# A nanobody against a Peptoniphilus Cro/C1-type HTH domain

The binder covers a largely hydrophobic surface of the target, formed by helices in its C-terminal half, the neighbouring loops and both ends of the chain. The target is a Cro/C1-type helix-turn-helix (HTH) DNA-binding domain protein from Peptoniphilus, and the binder is a 121-residue nanobody (VHH). All structures and outcomes here are computed, and none is measured.

Target sequence: MLNILKLKGKVAEQNLNMTSLSKKIGMDKNTLYRKISNDGEKLNLGDIKDICKALELSFEDACTIFMNM

Starting binder: QVQLVESGGGVVQPGRSLRLSCAASGFTSSIFLMGWYRQAPGKQRELVARILTVGGLTNYADSVKGRFTISRDNSKNTMYLQMNSLKPEDTAVYYCAADEVNTSPSGPAHWGQGTQVTVSS

Predicted complex (target, then binder):
């Protein structure tokens, strides 16, 4: 389950937006929006890896965003 | 259908080292988090160390920081726990555990059978 609010918060903390995040992870912006829709059901582990790296997520933040922990 | 098998436990003297292995098999493509837990006689199972399958970020219990190192070999679907400077209080059954993306917050969904580690003079 994707915590979209926490994801957007971390994006903003890194002085990014969804467009610049998409560029940083090498993904089309529209594809990114589709993948994060419906609690992120279309995100795969590779997508998650790229997002974690781009946002420099901590262990705890990654779990909160992608596992609702 | 995920199966986790621990190995590498044994009896060692204080100050010595052991390396535990956890082999994962079955459908593992959704496993996001793996870890080691331990349970000493008469105590509740406690977290030892965790690792994200993507990115390799780790998390340790305070009692093992600086002594234990968790790692993972993605190509072999195997997780390791290097346990250095072992103490008698590390004596426990050690369990490998795994969770998938979107799992319940109540704890790991998959558990191994455990391997005994005994540290005594």

Numbering runs sequentially along each chain and follows no antibody scheme. At the start, binder CDR1 rests F32 on target A62, F66 and M67, and L33 on target F59, M67 and M69. In CDR2, binder R50, L52, L57 and N59 gather around target F59, while V54 meets target L45 and K49. In CDR3, binder D99 touches target M67 and N102 touches target M1.

Each candidate carries one or more swaps in the parent, which is the best binder so far.

## 1. R50V

The R50V candidate is predicted to bind more loosely than the parent. Binder R50, in CDR2, lies against the ring of target F59. With valine there, the binder has no reliable placement on the target. A short, branched side chain may fail to reach the ring.

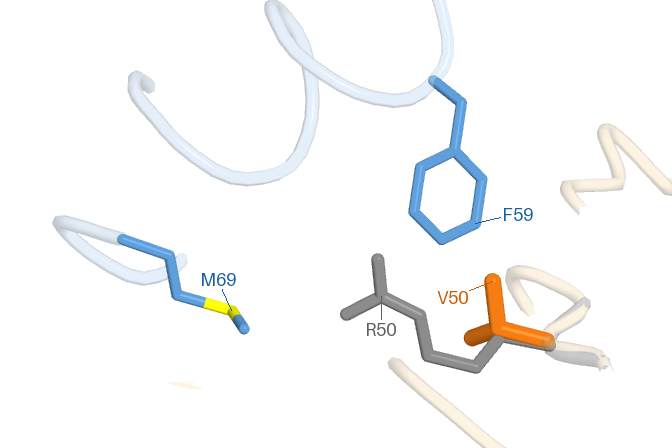
R50V laid onto the parent's pose near target F59 and M69, with the old side chain gray, the new one orange and target residues blue. The close-ups each come from a single predicted structure, whose polar contacts are dashed; the text counts only contacts that most of the models share.

## 2. R50L

Of the parent and the R50L candidate, the better predicted binder is the parent. Leucine is longer than valine, yet the modelled complex is again too uncertain to read. Hydrophobicity alone seems a poor substitute for arginine, whose long chain and flat, charged tip can both suit an aromatic neighbour such as target F59.

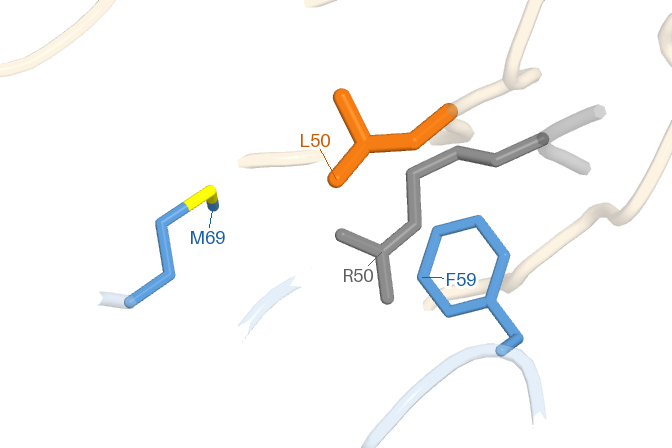
R50L beside target F59 and M69.

## 3. N102L

Binding is modelled for N102L, and the swap helps. Binder N102, in CDR3, touches target M1 and hydrogen-bonds to its backbone. L102 makes backbone-to-backbone hydrogen bonds with target M1 and F66, and nestles against M1, L2 and F66. Binder V101 also gains target L45, and binder P105 gains target M67.

A nonpolar side chain probably suits this oily patch and helps seat the whole loop. This candidate becomes the parent.

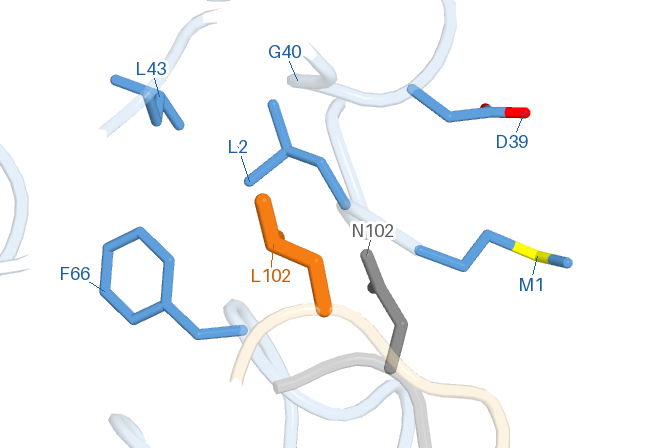
N102L among target M1, L2, G40, L43 and F66.

## 4. F32L

Bearing F32L, the binder is expected to hold the target less strongly. Binder F32, in CDR1, spans target A62, F66 and M67. Leucine keeps M67 and picks up target L45, but gives up A62 and F66. Elsewhere, binder L102 gains target G40 and binder P105 loses target M67. The broad ring likely fills this space between the helices better than leucine can.

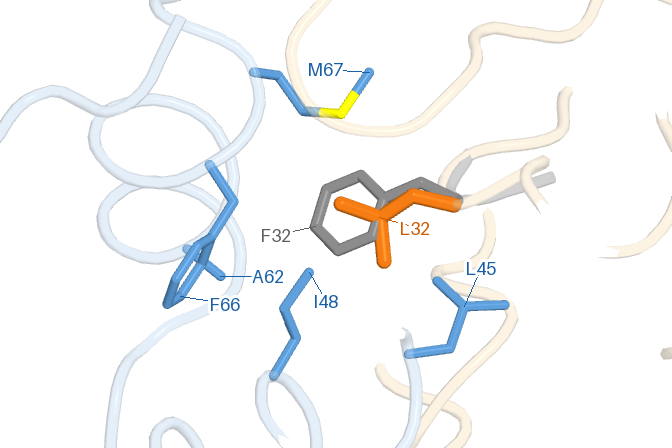
F32L with target L45, I48, A62, F66 and M67.

## 5. R50D

Consider R50D: it hurts predicted binding. In the current parent, binder R50 both leans on target F59 and forms a salt bridge with target E60. The candidate docks differently, with D50 against target L45 and salt-bridged to target K49. Aspartate is short and would repel E60, which may disfavor the original arrangement. A new salt bridge in a different pose is not in itself a sign of improvement.

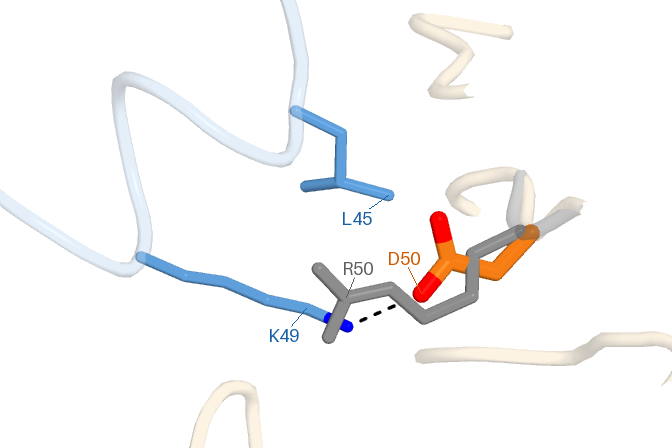
R50D near target L45 and K49, with the parent laid onto the new pose.

## 6. L102F

The L102F candidate is predicted to bind more tightly than the parent. Binder F102 keeps leucine's backbone hydrogen bonds and its contacts with target M1, L2 and F66, and extends to target G40, L43 and I48. Around it, binder F32 gains target I48, binder L57 gains target S58, and binder V101 gains target F66.

The larger ring appears to fill a hydrophobic pocket that leucine only partly occupies. F102 is carried forward.

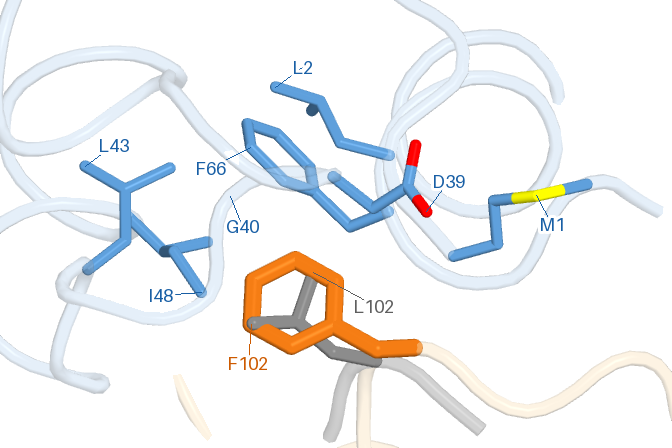
L102F among target M1, L2, G40, L43, I48 and F66.

## 7. T103S

Between the parent and the T103S candidate, neither is clearly the better predicted binder. Binder T103, in CDR3, only grazes target M1, F66, M67 and N68, and serine grazes just M67. Binder F102 loses its contact with target I48, at no evident cost. The threonine methyl group seems to add little, and the parent stays.

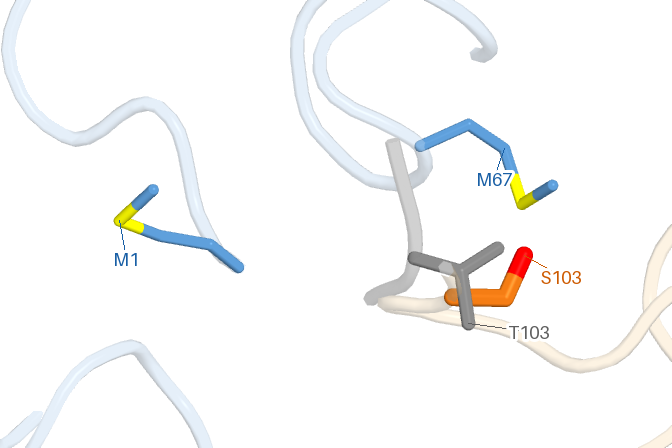
T103S beside target M1 and M67.

## 8. F102G+S104G

Binding is computed for F102G+S104G, and the pair hurts it badly. Binder G102 retains the backbone hydrogen bonds to target M1 and F66, but all the packing of the ring is gone, and binder V101 loses target L45 and F66. Binder S104 had only brushed target M67 and N68, whereas G104 forms a backbone hydrogen bond with M67. Binder F32 gains target C63.

The emptied pocket is a plausible cause, although two glycines may also loosen CDR3, and this candidate cannot separate the swaps.

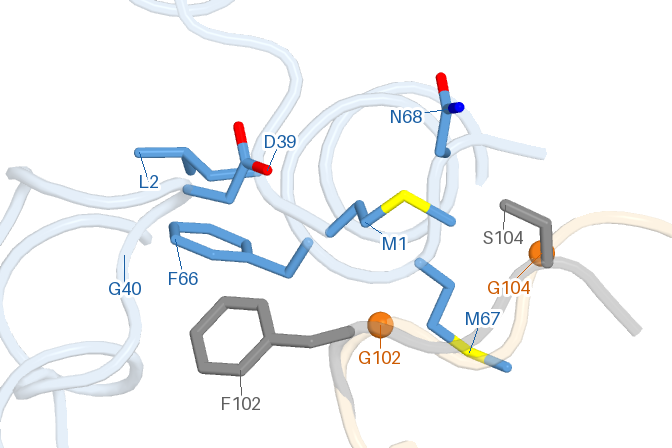
F102G+S104G with target M1, L2, G40, F66, M67 and N68.

## 9. N59L+T103I

With N59L+T103I, the binder is predicted to bind far less strongly. In the parent, binder N59 in CDR2 sits against target F59, and binder T103 lies at the fringe of the interface. The candidate yields no trustworthy pose, so its contacts cannot explain the loss or assign it to either swap.

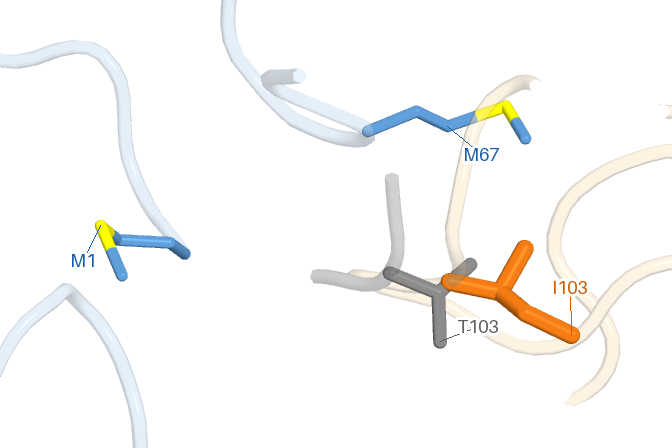
T103I, one swap of the pair, near target M1 and M67.

## 10. D99Q

Take D99Q: it leaves predicted binding about the same. Aspartate and glutamine at this CDR3 position both rest against target M67, which suggests that the contact does not depend on a negative charge. The parent keeps D99.

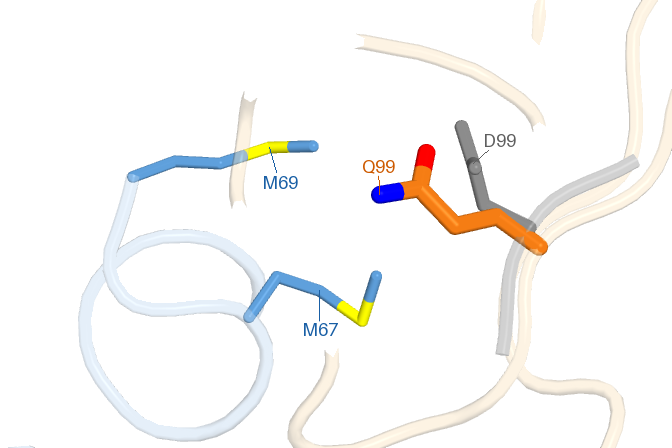
D99Q beside target M67 and M69.

## 11. F32Y+L33F

The F32Y+L33F candidate is modelled as a much looser binder than the parent. By now binder F32 is surrounded by target L45, I48, A62, F66 and M67, and binder L33 touches target F59. With both CDR1 residues enlarged, no dependable pose emerges. A tyrosine hydroxyl may be costly to bury among nonpolar residues, or a ring at 33 may crowd the interface, but neither effect is isolated.

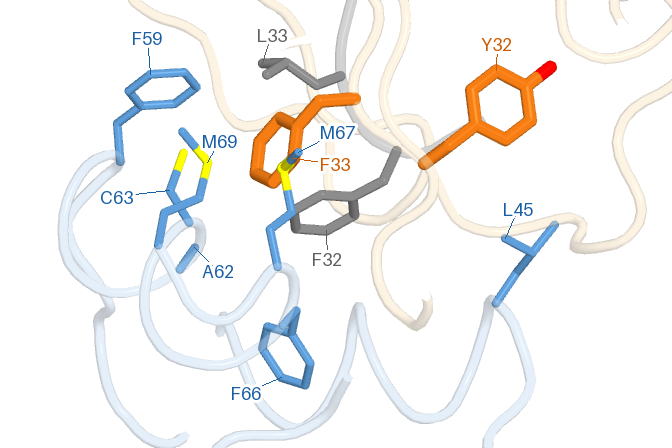
F32Y+L33F with target L45, F59, A62, F66 and M67.

## 12. S30R+E100K

Of the parent and the S30R+E100K candidate, the better predicted binder is the candidate. Binder S30, in CDR1, hardly reaches target L45, while R30 hydrogen-bonds to the backbone of target L43. In CDR3, binder position 100 only skims target M67, whether it is glutamate or lysine.

The hydrogen bond is the visible change, but the pair also makes the binder more positive, which might suit acidic target residues such as D39 and E41. Neither swap can take the credit alone, and both pass into the new parent.

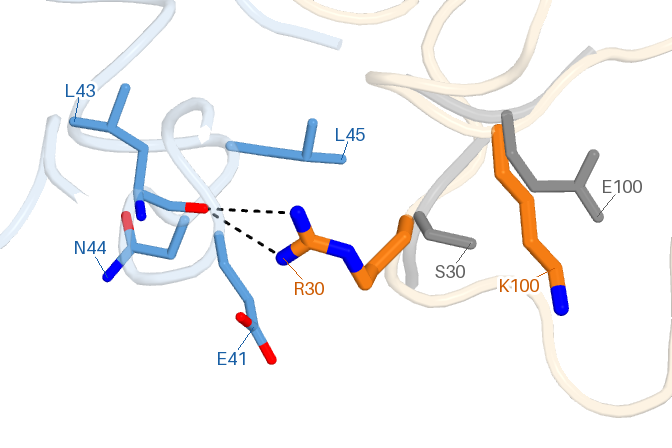
S30R+E100K with target E41, L43, N44 and L45.

## 13. R30S+F102G

When binding is modelled for R30S+F102G, it falls steeply. Binder S30 gives up the hydrogen bond to target L43. Binder G102 keeps its backbone bonds to target M1 and F66 but leaves the pocket vacant. Binder V101 also loses target L45, and binder P105 loses target M69. Both loops shed contacts, so either swap could contribute.

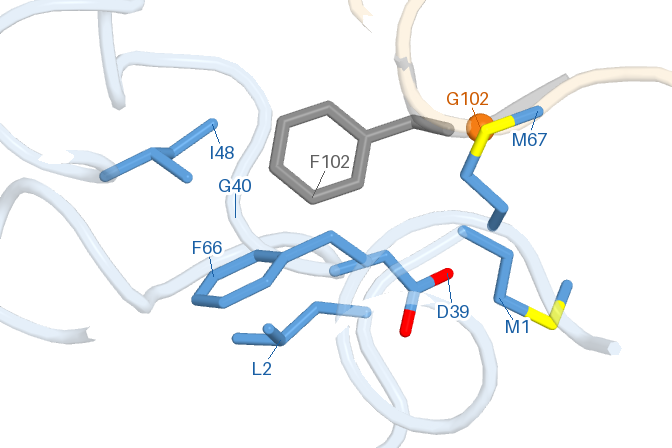
F102G, one swap of the pair, with target M1, L2, G40, I48, F66 and M67.

## 14. F102G

Bearing F102G alone, the binder is expected to bind less strongly. The backbone hydrogen bonds to target M1 and F66 again survive, while the ring's packing disappears and binder V101 loses target L45 and F66. This isolates the value of the F102 side chain, which seems both to fill the pocket and to position its neighbour.

The drop is smaller than with R30S+F102G, hinting that binder R30 offers some support when the pocket is empty.

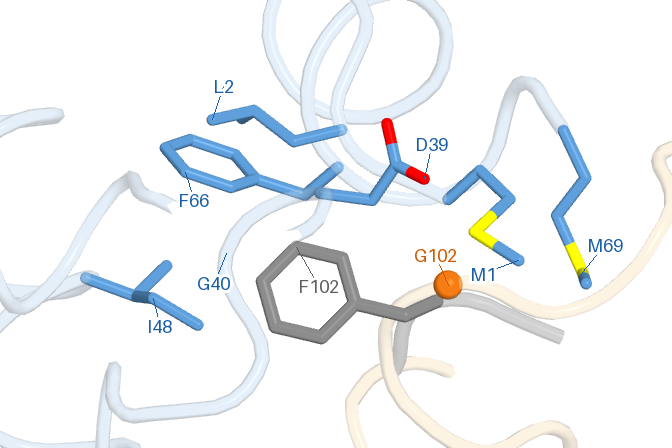
F102G with target M1, L2, G40, I48, F66 and M69.

## 15. R50G+F102L

Consider R50G+F102L: it greatly weakens predicted binding. Binder G50 is left with scant contact to target F59. Binder L102 keeps the backbone bonds and still meets target M1, L2, G40 and F66, but falls short of L43 and I48. Earlier single swaps favor arginine at 50 and phenylalanine at 102, so both changes probably cost something, in unknown proportion.

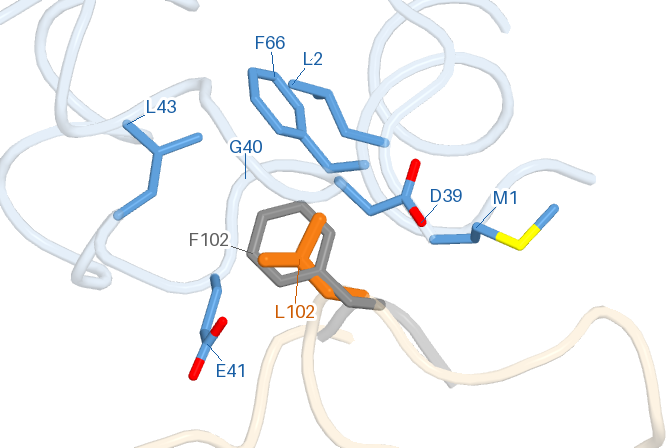
F102L, one swap of the pair, with target M1, L2, G40, L43 and F66.

## 16. R30G

The R30G candidate is predicted to bind on par with the parent. Binder G30 loses the hydrogen bond to target L43 and makes only a glancing contact with target L45. That bond therefore looks dispensable while binder F102 is present. The gain from S30R+E100K may owe something to K100 or to the removal of serine, but the contacts do not settle it. The parent keeps R30.

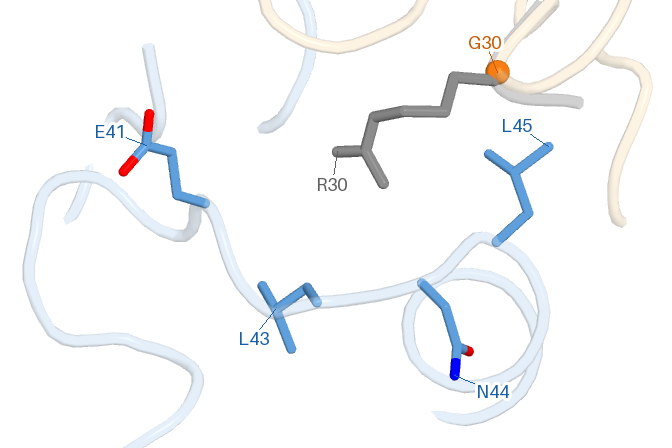
R30G near target E41, L43, N44 and L45.

## 17. V54L

Between the parent and the V54L candidate, the parent is by far the better predicted binder. Binder V54, in CDR2, sits on target L45 and K49, and leucine keeps both while adding target I48. These contacts do not explain the loss. One possibility is that the longer side chain crowds the helix and strains the fit nearby.

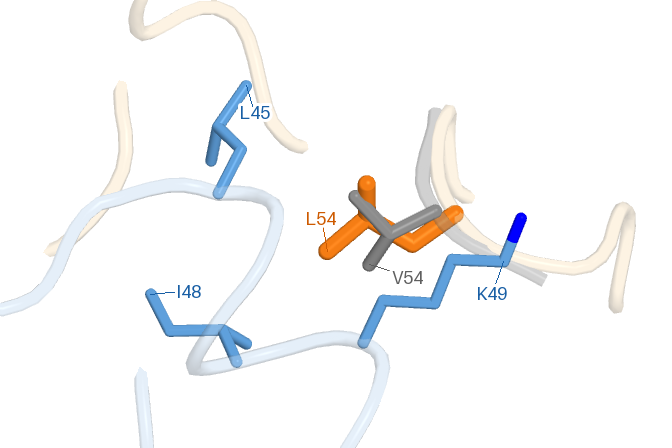
V54L against target L45, I48 and K49.

## The resulting design

The best design overall is candidate 12, which differs from the start by S30R+E100K+N102F. It is predicted to bind far better than the starting binder, and its interface is modelled with confidence.

Final binder: QVQLVESGGGVVQPGRSLRLSCAASGFTSRIFLMGWYRQAPGKQRELVARILTVGGLTNYADSVKGRFTISRDNSKNTMYLQMNSLKPEDTAVYYCAADKVFTSPSGPAHWGQGTQVTVSS

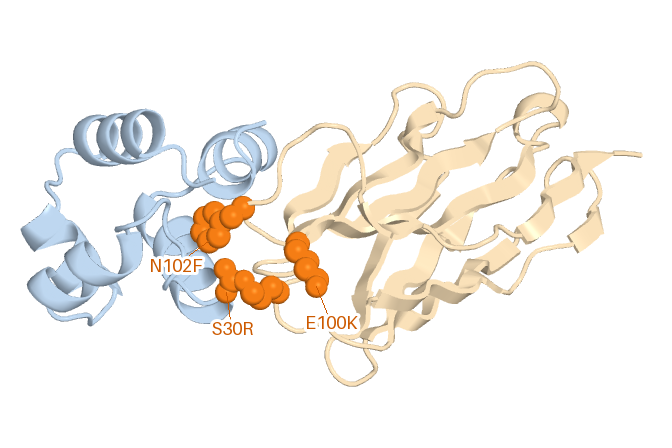
The whole final complex, with the target pale blue, the binder pale orange and side chains that differ from the start as orange spheres.

## What this target wants from a binder

The predictions favor two aromatic anchors. At binder position 102, phenylalanine does better than leucine, and leucine better than asparagine, in the pocket lined by target M1, L2, G40, L43, I48 and F66. Backbone hydrogen bonds there do not make up for a missing side chain. At binder position 32, phenylalanine is preferred to leucine, and in the final design it lies against target L45, I48, A62, F66 and M67.

Around target F59, the predictions favor arginine at binder position 50 over valine, leucine or aspartate, with binder L33, L52, L57 and N59 completing the cluster. Against target L45 and K49, they favor the compact valine at binder position 54. Binder R30 and K100 are favored as a pair, although R30G is tolerated, as are D99Q and T103S.

The changes to avoid, by these predictions, are shrinking either aromatic anchor, replacing binder R50, and lengthening binder V54 to leucine, along with the pairs F32Y+L33F and N59L+T103I. Although the surface is hydrophobic, added nonpolar bulk improves modelled binding only at position 102 among the places tried.